The target is an anti-sigma factor antagonist from Chlorobiales, or possibly one domain of it. The site is a largely helical surface, mixing hydrophobic and charged side chains, with a loop alongside.

Target sequence: MNSRQHHAKHFSSYVLFATQNDEDFISLTLNTQVSSSRAVIEVSGELWGGEQSQPLYNEVTRLLEAGQKEVVLNISNVFFANSSGVGLLIRLHVKAEKLGAKLIIANPTPNLKKVFETMNLTQVLHIESAAA

Starting antibody Fv: VH: QVQLVQSGAEVKKPGASVKVSCKASGYTFTDYVMHWVRQAPGQGLEWMGWINPNNGDTNYAQKFQGRVTMTRDTSISTAYMELSRLRSDDTAVYYCARNGFPSRYTPLVTAGYWGQGTLVTVSS VL: DIQMTQSPSSLSASVGDRVTITCRASQSVLSFLNWYQQKPGKAPKLLIYAVEFLESGVPSRFSGSGSGTDFTLTISSLQPEDFATYYCQQNLGGTATFGQGTKVEIK

Here is the predicted structure of the unmutated complex.
Amino acid sequence: MNSRQHHAKHFSSYVLFATQNDEDFISLTLNTQVSSSRAVIEVSGELWGGEQSQPLYNEVTRLLEAGQKEVVLNISNVFFANSSGVGLLIRLHVKAEKLGAKLIIANPTPNLKKVFETMNLTQVLHIESAAA
Amino acid sequence: QVQLVQSGAEVKKPGASVKVSCKASGYTFTDYVMHWVRQAPGQGLEWMGWINPNNGDTNYAQKFQGRVTMTRDTSISTAYMELSRLRSDDTAVYYCARNGFPSRYTPLVTAGYWGQGTLVTVSS
Amino acid sequence: DIQMTQSPSSLSASVGDRVTITCRASQSVLSFLNWYQQKPGKAPKLLIYAVEFLESGVPSRFSGSGSGTDFTLTISSLQPEDFATYYCQQNLGGTATFGQGTKVEIK
């Protein structure tokens, strides 16, 4: 973001250490667009569950409790999910089903698609690929 | 309001069969999978299987495969569970339970509404 | 088959106590985990689905947590109507297995 800041030498050293997989830099970014028929959340980064993924939990929960009947998670830019992150998707899926709504998990990367297949989730979760 | 009313208690001899009925009301019968769960006296809960009343598909727990048959009659909103070749350790209360949310391809087993239970006693 | 083991098998507690019941699966069930309450002579009642979500009408003193193989049901302040047997239940893969139950009794 601010790559040319006046303390760039200190931040250069910090940036070098930050590229060593410090948990403080595992980001999750959401962009929500709501229409009359559905909400689409563009999800970017990684899903680690717990506090790291709380923003996704909160945003999906907010939409479902506001009465949204279709919530789409576009995960085309999600490149990693651990078991806790997958567990979060499962919890949100079941919550949607309980409320008479549908959580659609769209455009998983090949790696995430393999994770879902390995966990036998392709018959449970609503997984779609627009680029099929 | 959802109600599940089961047939009355039964006393059977070993080797016989029993068929328990579960009449549903207060919802669209074909929209929700029906589970059967049993509980031997003083023991825990044991899931036996489910039936999808829309198409008649079933999934039985491995322990009961070959002895249990689950059926339904959609015209009277009634599910049935038949257990054959009864043994004394089949003595239990048998419950029907409706899934907590609508049926899908493979349901997430969540027993949201329960019948009153049917005692089946198997004694020589 | 996935085995579900609860701890403890029974406990004695007083009104107002915080009660914790654990449930362990023999292999990961991810977040496919429910909790039920059963009072003597009654059918079970669903309390919690998908690890943490309260069924309609269930008081907020009940909570659930965990993932994978280890799960916890907590009652933050035990009430007289909470003396019952509690069961965990996995629902991975279109089947179900219950834990053996935890009986919560009056001290």
């Amino acid at each position: 973001m601010n790559s040319r800041q006046h303390h760039a030498k200190h931040f250069s050293s910090y940036v070098l250490f930050a590229t060593q997989n410090d948990e403080d830099f595992i980001s999750l970014t959401l962009n929500t667009q709501v229409s009359s028929s559905r909400a689409v959340i563009e999800v970017s980064g990684e899903l680690w569950g717990g506090e790291q993924s709380q923003p996704l939990y909160n945003e999906v929960t907010r939409l479902l409790e506001a009465g949204q009947k279709e919530v789409v998670l576009n995960i085309s830019n999600v490149f990693f999910a651990n078991s806790s992150g997958v567990g979060l998707l499962i919890r949100l899926h079941v919550k949607a089903e309980k409320l008479g709504a549908k959580l659609i998990i769209a455009n998983p990367t090949p790696n995430l698609k393999k994770v879902f297949e390995t966990m036998n989730l392709t018959q449970v979760l609503h997984i779609e690929s627009a680029a099929a | 309001q959802v109600q599940l009313v089961q047939s009355g208690a039964e006393v059977k001899k070993p080797g016989a069969s029993v068929k328990v009925s579960c009449k549903a009301s207060g919802y669209t019968f074909t929209d929700y999978v029906m589970h059967w769960v049993r509980q031997a006296p003083g023991q825990g809960l044991e899931w036996m299987g489910w039936i999808n009343p829309n198409n008649g598909d079933t999934n039985y727990a491995q322990k009961f495969q070959g002895r249990v048959t689950m059926t339904r009659d959609t015209s009277i909103s009634t599910a049935y569970m038949e257990l054959s070749r009864l043994r004394s350790d089949d003595t239990a209360v048998y419950y029907c339970a409706r899934n907590g949310f609508p049926s899908r391809y493979t349901p997430l087993v969540t027993a949201g509404y329960w019948g009153q239970g049917t005692l089946v006693t198997v004694s020589s | 088959d996935i085995q579900m083991t609860q701890s403890p098998s029974s406990l004695s507690a007083s009104v107002g106590d915080r009660v914790t019941i654990t449930c362990r699966a023999s292999q990961s069930v991810l977040s496919f985990l429910n909790w039920y309450q059963q009072k003597p002579g009654k059918a079970p009642k669903l309390l919690i689905y998908a690890v943490e979500f309260l069924e309609s009408g269930v008081p907020s003193r009940f909570s659930g947590s965990g993932s994978g193989t280890d799960f916890t049901l907590t009652i933050s302040s035990l009430q007289p109507e909470d003396f019952a047997t509690y069961y965990c239940q996995q629902n991975l893969g279109g089947t179900a297995t219950f834990g053996q139950g935890t009986k919560v009794e009056i001290k």

Binder residues carry H: or L: for the heavy or light chain, target residues have no prefix, and numbering runs sequentially along each chain. Every structure and every verdict on binding here is computed, not measured.

At the start, the light chain covers target residues I90, R91 and V94, while CDR-H3 reaches E97 and K98. Each trial makes a few swaps in the best design so far, the template.

What does H:F101→D/H:Y105→F/L:S31→A do? In CDR-H3, H:F101 rests on V94, E97 and K98, and H:Y105 has no stable contact. In CDR-L1, L:S31 lies against G87, I90 and R91, hydrogen-bonding to the last.

Prediction: Computed binding goes up, and this becomes the template. The pose shifts: H:F105 meets Q123, H:D101 sits free, and L:L30 gains S83 and V86. L:A31 keeps serine's neighbors without the hydrogen bond. The new packing may outweigh the losses, which include H:R104's salt bridge to E97.

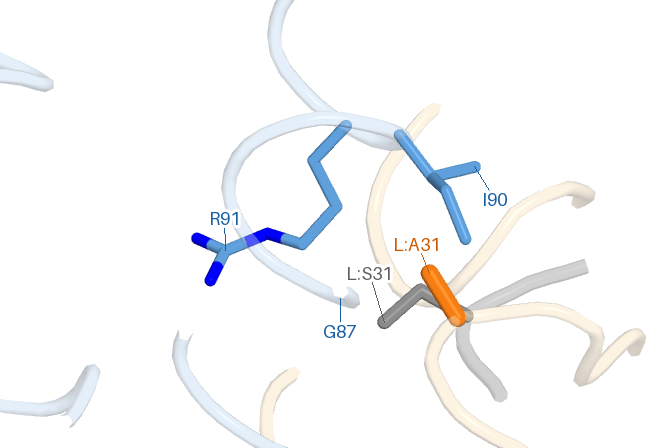
L:S31→A beside G87, I90 and R91, with the old side chain gray, the new one orange and target residues blue. In every panel, a dashed line is a polar contact in that particular model; the text goes by what most predictions agree on, which may be fewer bonds.

How about L:F32→L/L:E52→R/L:F53→Y? L:F32 touches I90 and L121. In CDR-L2, L:E52 hydrogen-bonds to Y57 and forms a salt bridge with R91, while L:F53 covers R91, V94 and K95.

Prediction: The calculation strongly disfavors it and finds no reliable pose. Placing arginine opposite the positive R91 is a plausible cause.

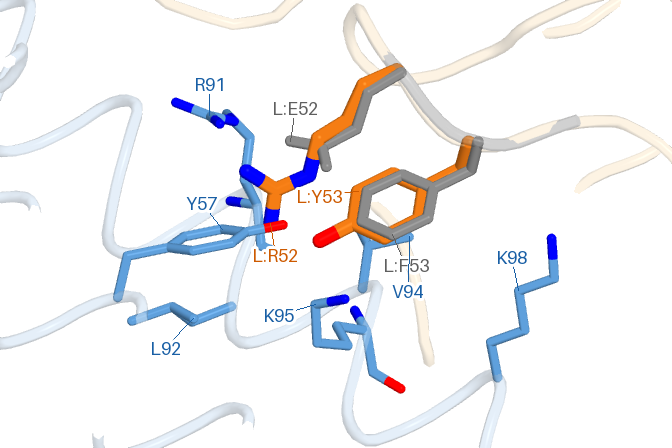
L:F53→Y/L:E52→R overlaid on the template's pose, near Y57, R91, V94 and K95.

What follows from L:L30→G/L:Y49→R/L:F53→I? L:L30 nestles among S83, V86, I90, M119 and L121. Framework residue L:Y49 shares V94 with L:F53.

Prediction: A large predicted loss, with the pose unresolved. Glycine probably leaves a hydrophobic patch uncovered, while V94 loses its aromatic partners.

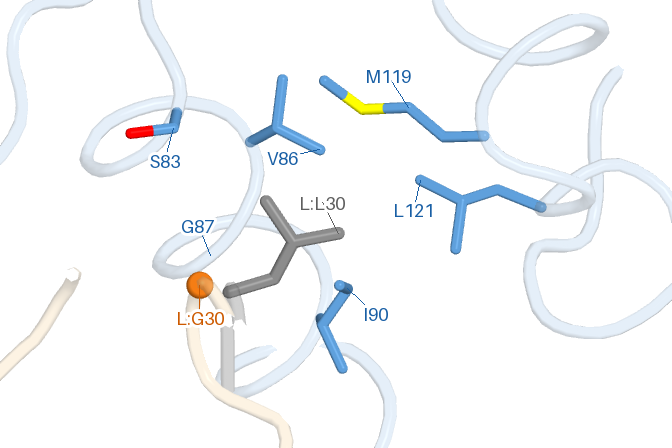
L:L30→G on the template's pose, among V86, I90, M119 and L121.

And H:F105→M/L:Y49→K? The existing rings lean on Q123 and V94, respectively.

Prediction: Computed binding drops sharply, and no dependable pose emerges. Flexible chains may replace the rings poorly, especially with a charge beside V94.

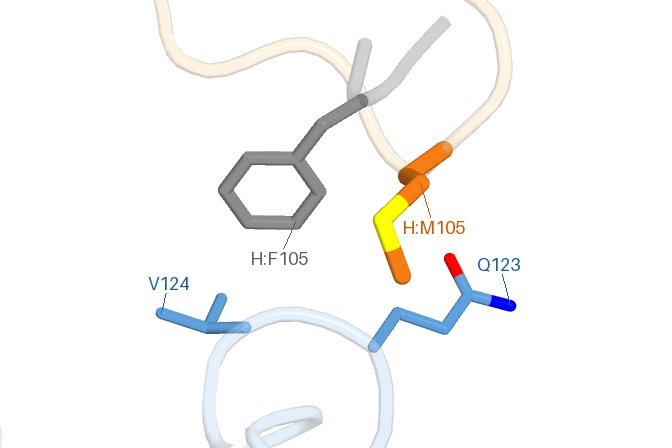
H:F105→M on the template's pose, near Q123 and V124.

How does L:A31→M/L:L54→V fare? L:A31 faces G87, I90 and R91, and the backbone of L:L54 hydrogen-bonds to K98.

Prediction: It is predicted to bind far more weakly, in an uncertain position. Methionine may be too long for a spot so close to the helix.

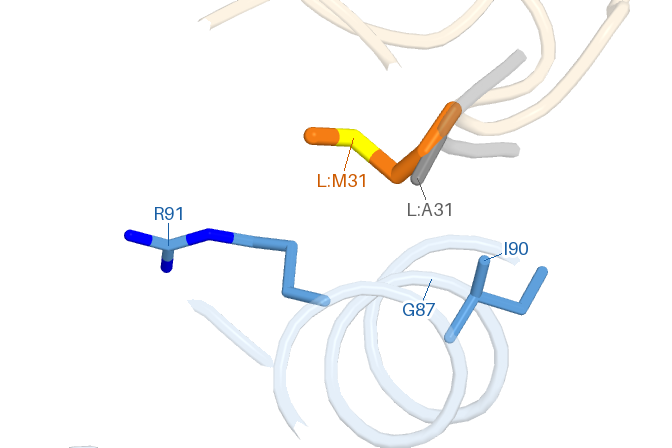
L:A31→M beside G87, I90 and R91.

What about H:F101's return, in H:D101→F/H:P107→G/L:F32→L? Neither H:D101 nor H:P107 holds a lasting contact, while L:F32 touches I90 and L121.

Prediction: Predicted binding is stronger, and all three swaps carry forward. H:F101 regains V94, H:G107 forms a backbone-to-backbone hydrogen bond with Q123, and L:L32 keeps I90. H:F105 now reaches H93, E97 and H126. Glycine has the backbone NH and flexibility that proline lacks, which may help the two loops pair.

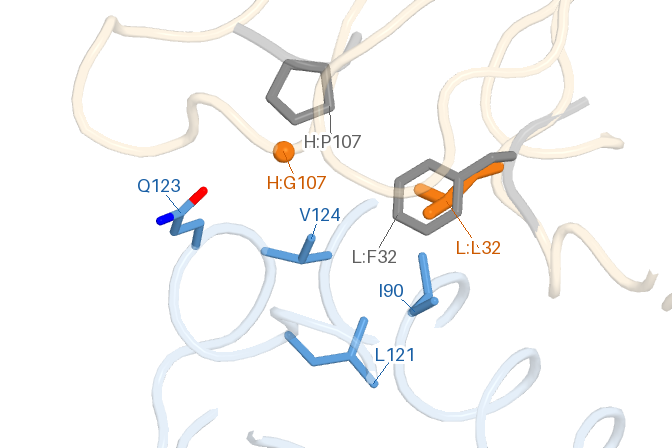
L:F32→L/H:P107→G with I90, L121, Q123 and V124.

What happens with H:R104→H/H:T106→Y/L:Y49→L? In this template, H:R104 forms a salt bridge with E97 and a hydrogen bond with H126. H:T106 hydrogen-bonds to Q123, and L:Y49 touches V94.

Prediction: Computed binding goes down. H:Y106 and L:L49 keep their partners, but H:H104 only grazes Q123. Losing arginine's polar contacts is the likeliest cost, despite a salt bridge gained between L:E55 and K98.

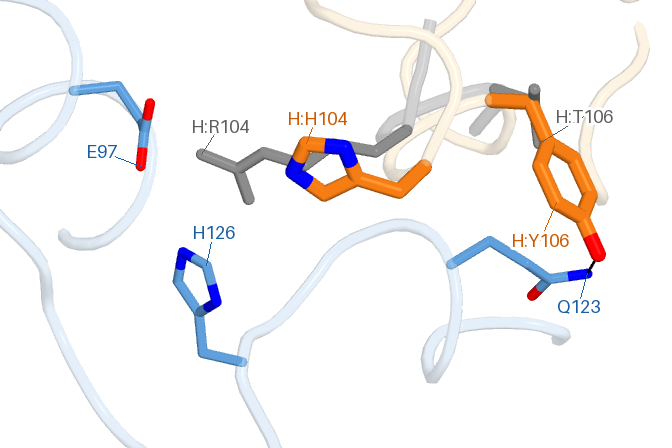
H:R104→H/H:T106→Y near E97, Q123 and H126.

Where does H:L108→H/L:L30→T lead? H:L108 rests on V124, and L:L30 spans S83, V86, I90, M119 and L121.

Prediction: Predicted binding is about the same, so the template stays. H:H108 keeps V124 and hydrogen-bonds to its backbone, while L:T30 reaches only S83 and V86. New hydrogen bonds, including one from L:S28 to S83, may offset the lost packing.

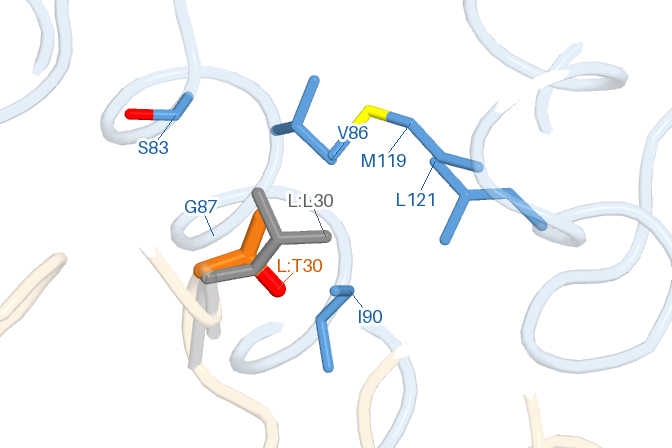
L:L30→T among S83, V86, I90, M119 and L121.

What comes of H:R104→T/H:F105→L/L:L30→W? H:R104 engages E97 and H126, H:F105 lies against both of them and H93, and L:L30 occupies its patch around I90.

Prediction: The variant is heavily disfavored by the calculation. L:W30 keeps leucine's contacts and adds V115, but H:T104 and H:L105 let go, and H:F101 leaves V94. The damage appears to lie mainly in CDR-H3.

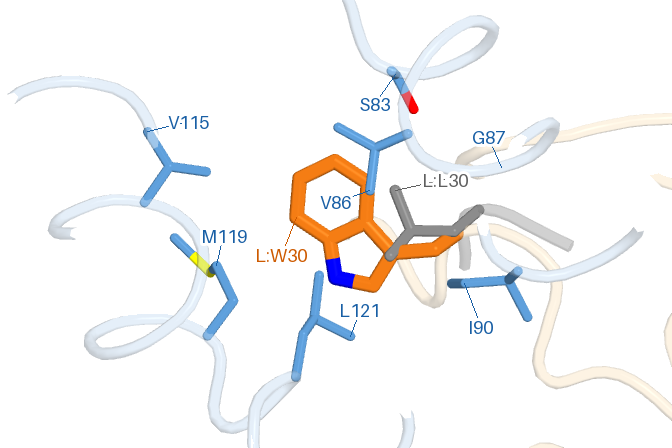
L:L30→W among V86, I90, V115, M119 and L121.

How about H:A111→L/L:L54→F? H:A111 has no regular target partner, and L:L54 bonds to K98 through its backbone.

Prediction: A predicted gain, giving a new template. Neither position changes its contacts, so these do not explain the result. The effect may be indirect: H:R104 gains hydrogen bonds to the backbone of T122 and L125, and H:F105 adds V124.

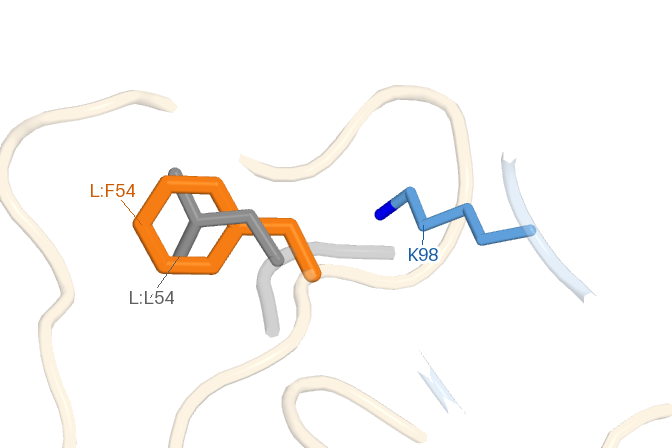
L:L54→F beside K98.

What does H:T106→M/L:A50→K/L:L92→I do? H:T106 hydrogen-bonds to Q123 through both backbone and side chain, L:A50 sits against V94, and L:L92 in CDR-L3 just brushes M119.

Prediction: Computed binding falls steeply, leaving no trustworthy pose. Lysine probably crowds V94, and methionine lacks threonine's hydroxyl.

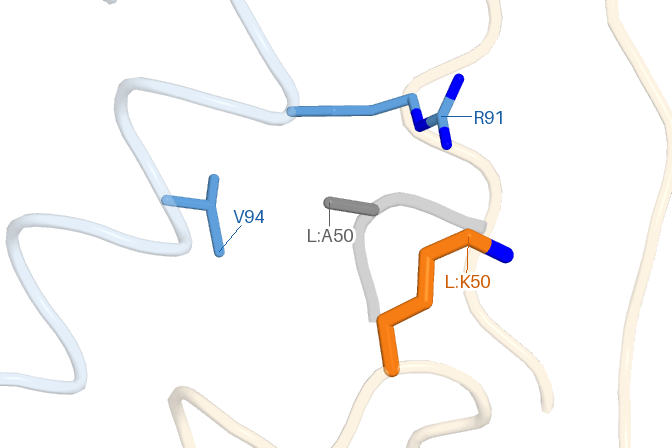
L:A50→K on the template's pose, near R91 and V94.

And H:F101→P/H:F105→Y/H:T106→I? H:F101 touches V94, H:F105 contacts H93, E97, V124 and H126, and H:T106 pairs with Q123.

Prediction: Predicted binding is weaker. H:P101 loses V94, H:Y105 keeps only H126, now with a hydrogen bond, and H:I106 touches Q123 without bonding to it. H:R104 also releases the target backbone, suggesting a generally looser loop.

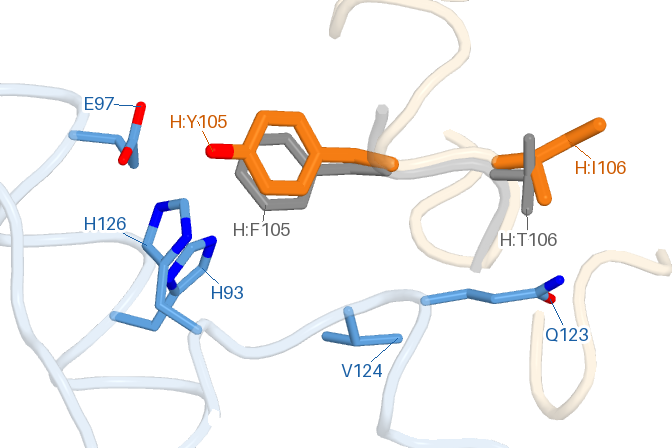
H:F105→Y/H:T106→I with H93, E97, Q123, V124 and H126.

How does H:F105→Y/L:L32→F/L:F54→L fare? H:F105 has the same partners as before, L:L32 touches I90, and L:F54's backbone bonds to K98.

Prediction: The calculation disfavors it. L:F32 adds L121 and V124, and L:L54 keeps its bond, but H:Y105 trades its packing for a hydrogen bond to E97. H:F101 and H:R104 again lose contacts. The hydroxyl may displace the ring, though the light-chain reversions could also contribute.

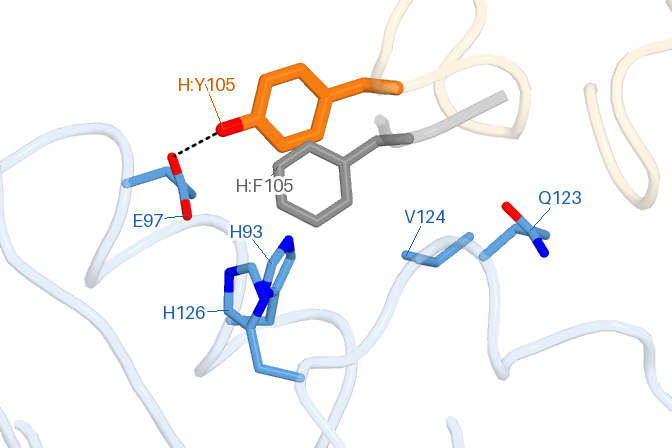
H:F105→Y near H93, E97, V124 and H126.

What follows from H:F105→L/H:L108→D/L:Y49→V? H:F105 lies among H93, E97, V124 and H126, H:L108 covers V124, and L:Y49 meets V94.

Prediction: A large predicted loss, without a convincing pose. Aspartate likely suits the nonpolar V124 poorly, and removing both rings may reduce packing further.

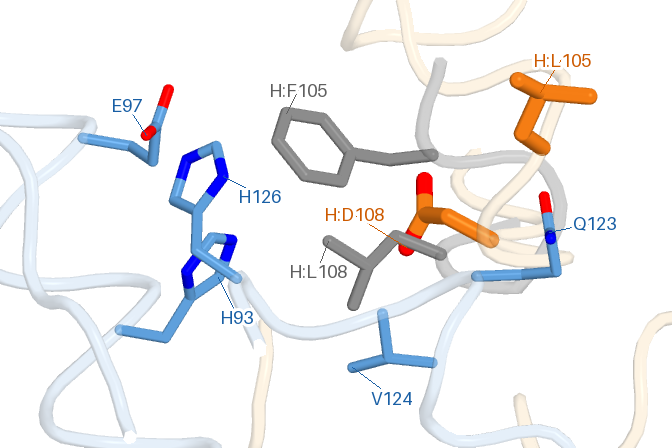
H:F105→L/H:L108→D on the template's pose, near H93, E97, V124 and H126.

The best design overall carries H:Y105→F/H:P107→G/H:A111→L/L:S31→A/L:F32→L/L:L54→F. It is predicted to bind far more tightly than the start, and its interface is modelled with confidence.

Final sequence: VH: QVQLVQSGAEVKKPGASVKVSCKASGYTFTDYVMHWVRQAPGQGLEWMGWINPNNGDTNYAQKFQGRVTMTRDTSISTAYMELSRLRSDDTAVYYCARNGFPSRFTGLVTLGYWGQGTLVTVSS VL: DIQMTQSPSSLSASVGDRVTITCRASQSVLALLNWYQQKPGKAPKLLIYAVEFFESGVPSRFSGSGSGTDFTLTISSLQPEDFATYYCQQNLGGTATFGQGTKVEIK

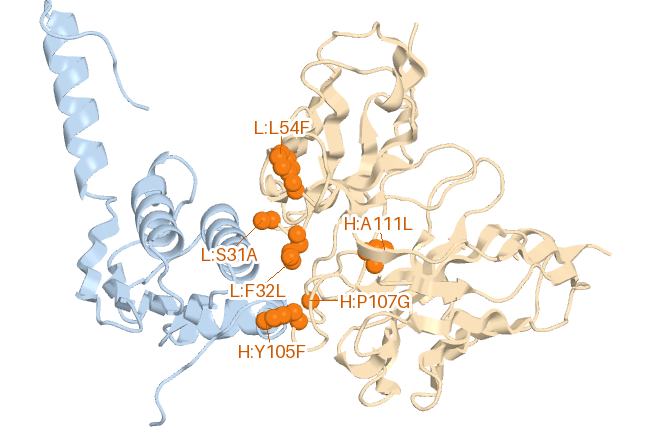
The final complex, with the target pale blue, the binder pale orange and side chains that differ from the start as orange spheres.

Because swaps always came in groups, each position's preference is an inference. On the helical face, the predictions favor hydrophobic cover: leucines at L:30 and L:32 around I90, small alanines at L:31 and L:50, and aromatic rings at L:49, L:53 and H:101 around V94. L:E52 supplies a negative partner for R91. L:30 shows some latitude, since threonine there is tolerated alongside histidine at H:108.

Along the target loop from T122 to H126, they favor a CDR-H3 that combines hydrogen bonds with packing: arginine at H:104, phenylalanine at H:105, threonine and glycine at H:106 and H:107 to pair with Q123, and an uncharged side chain at H:108 over V124.

They disfavor designs that put positive charge beside R91 or V94, bulk at L:31, glycine at L:30 or aspartate at H:108, and those that replace H:R104 or trade H:F105 for tyrosine, leucine or methionine.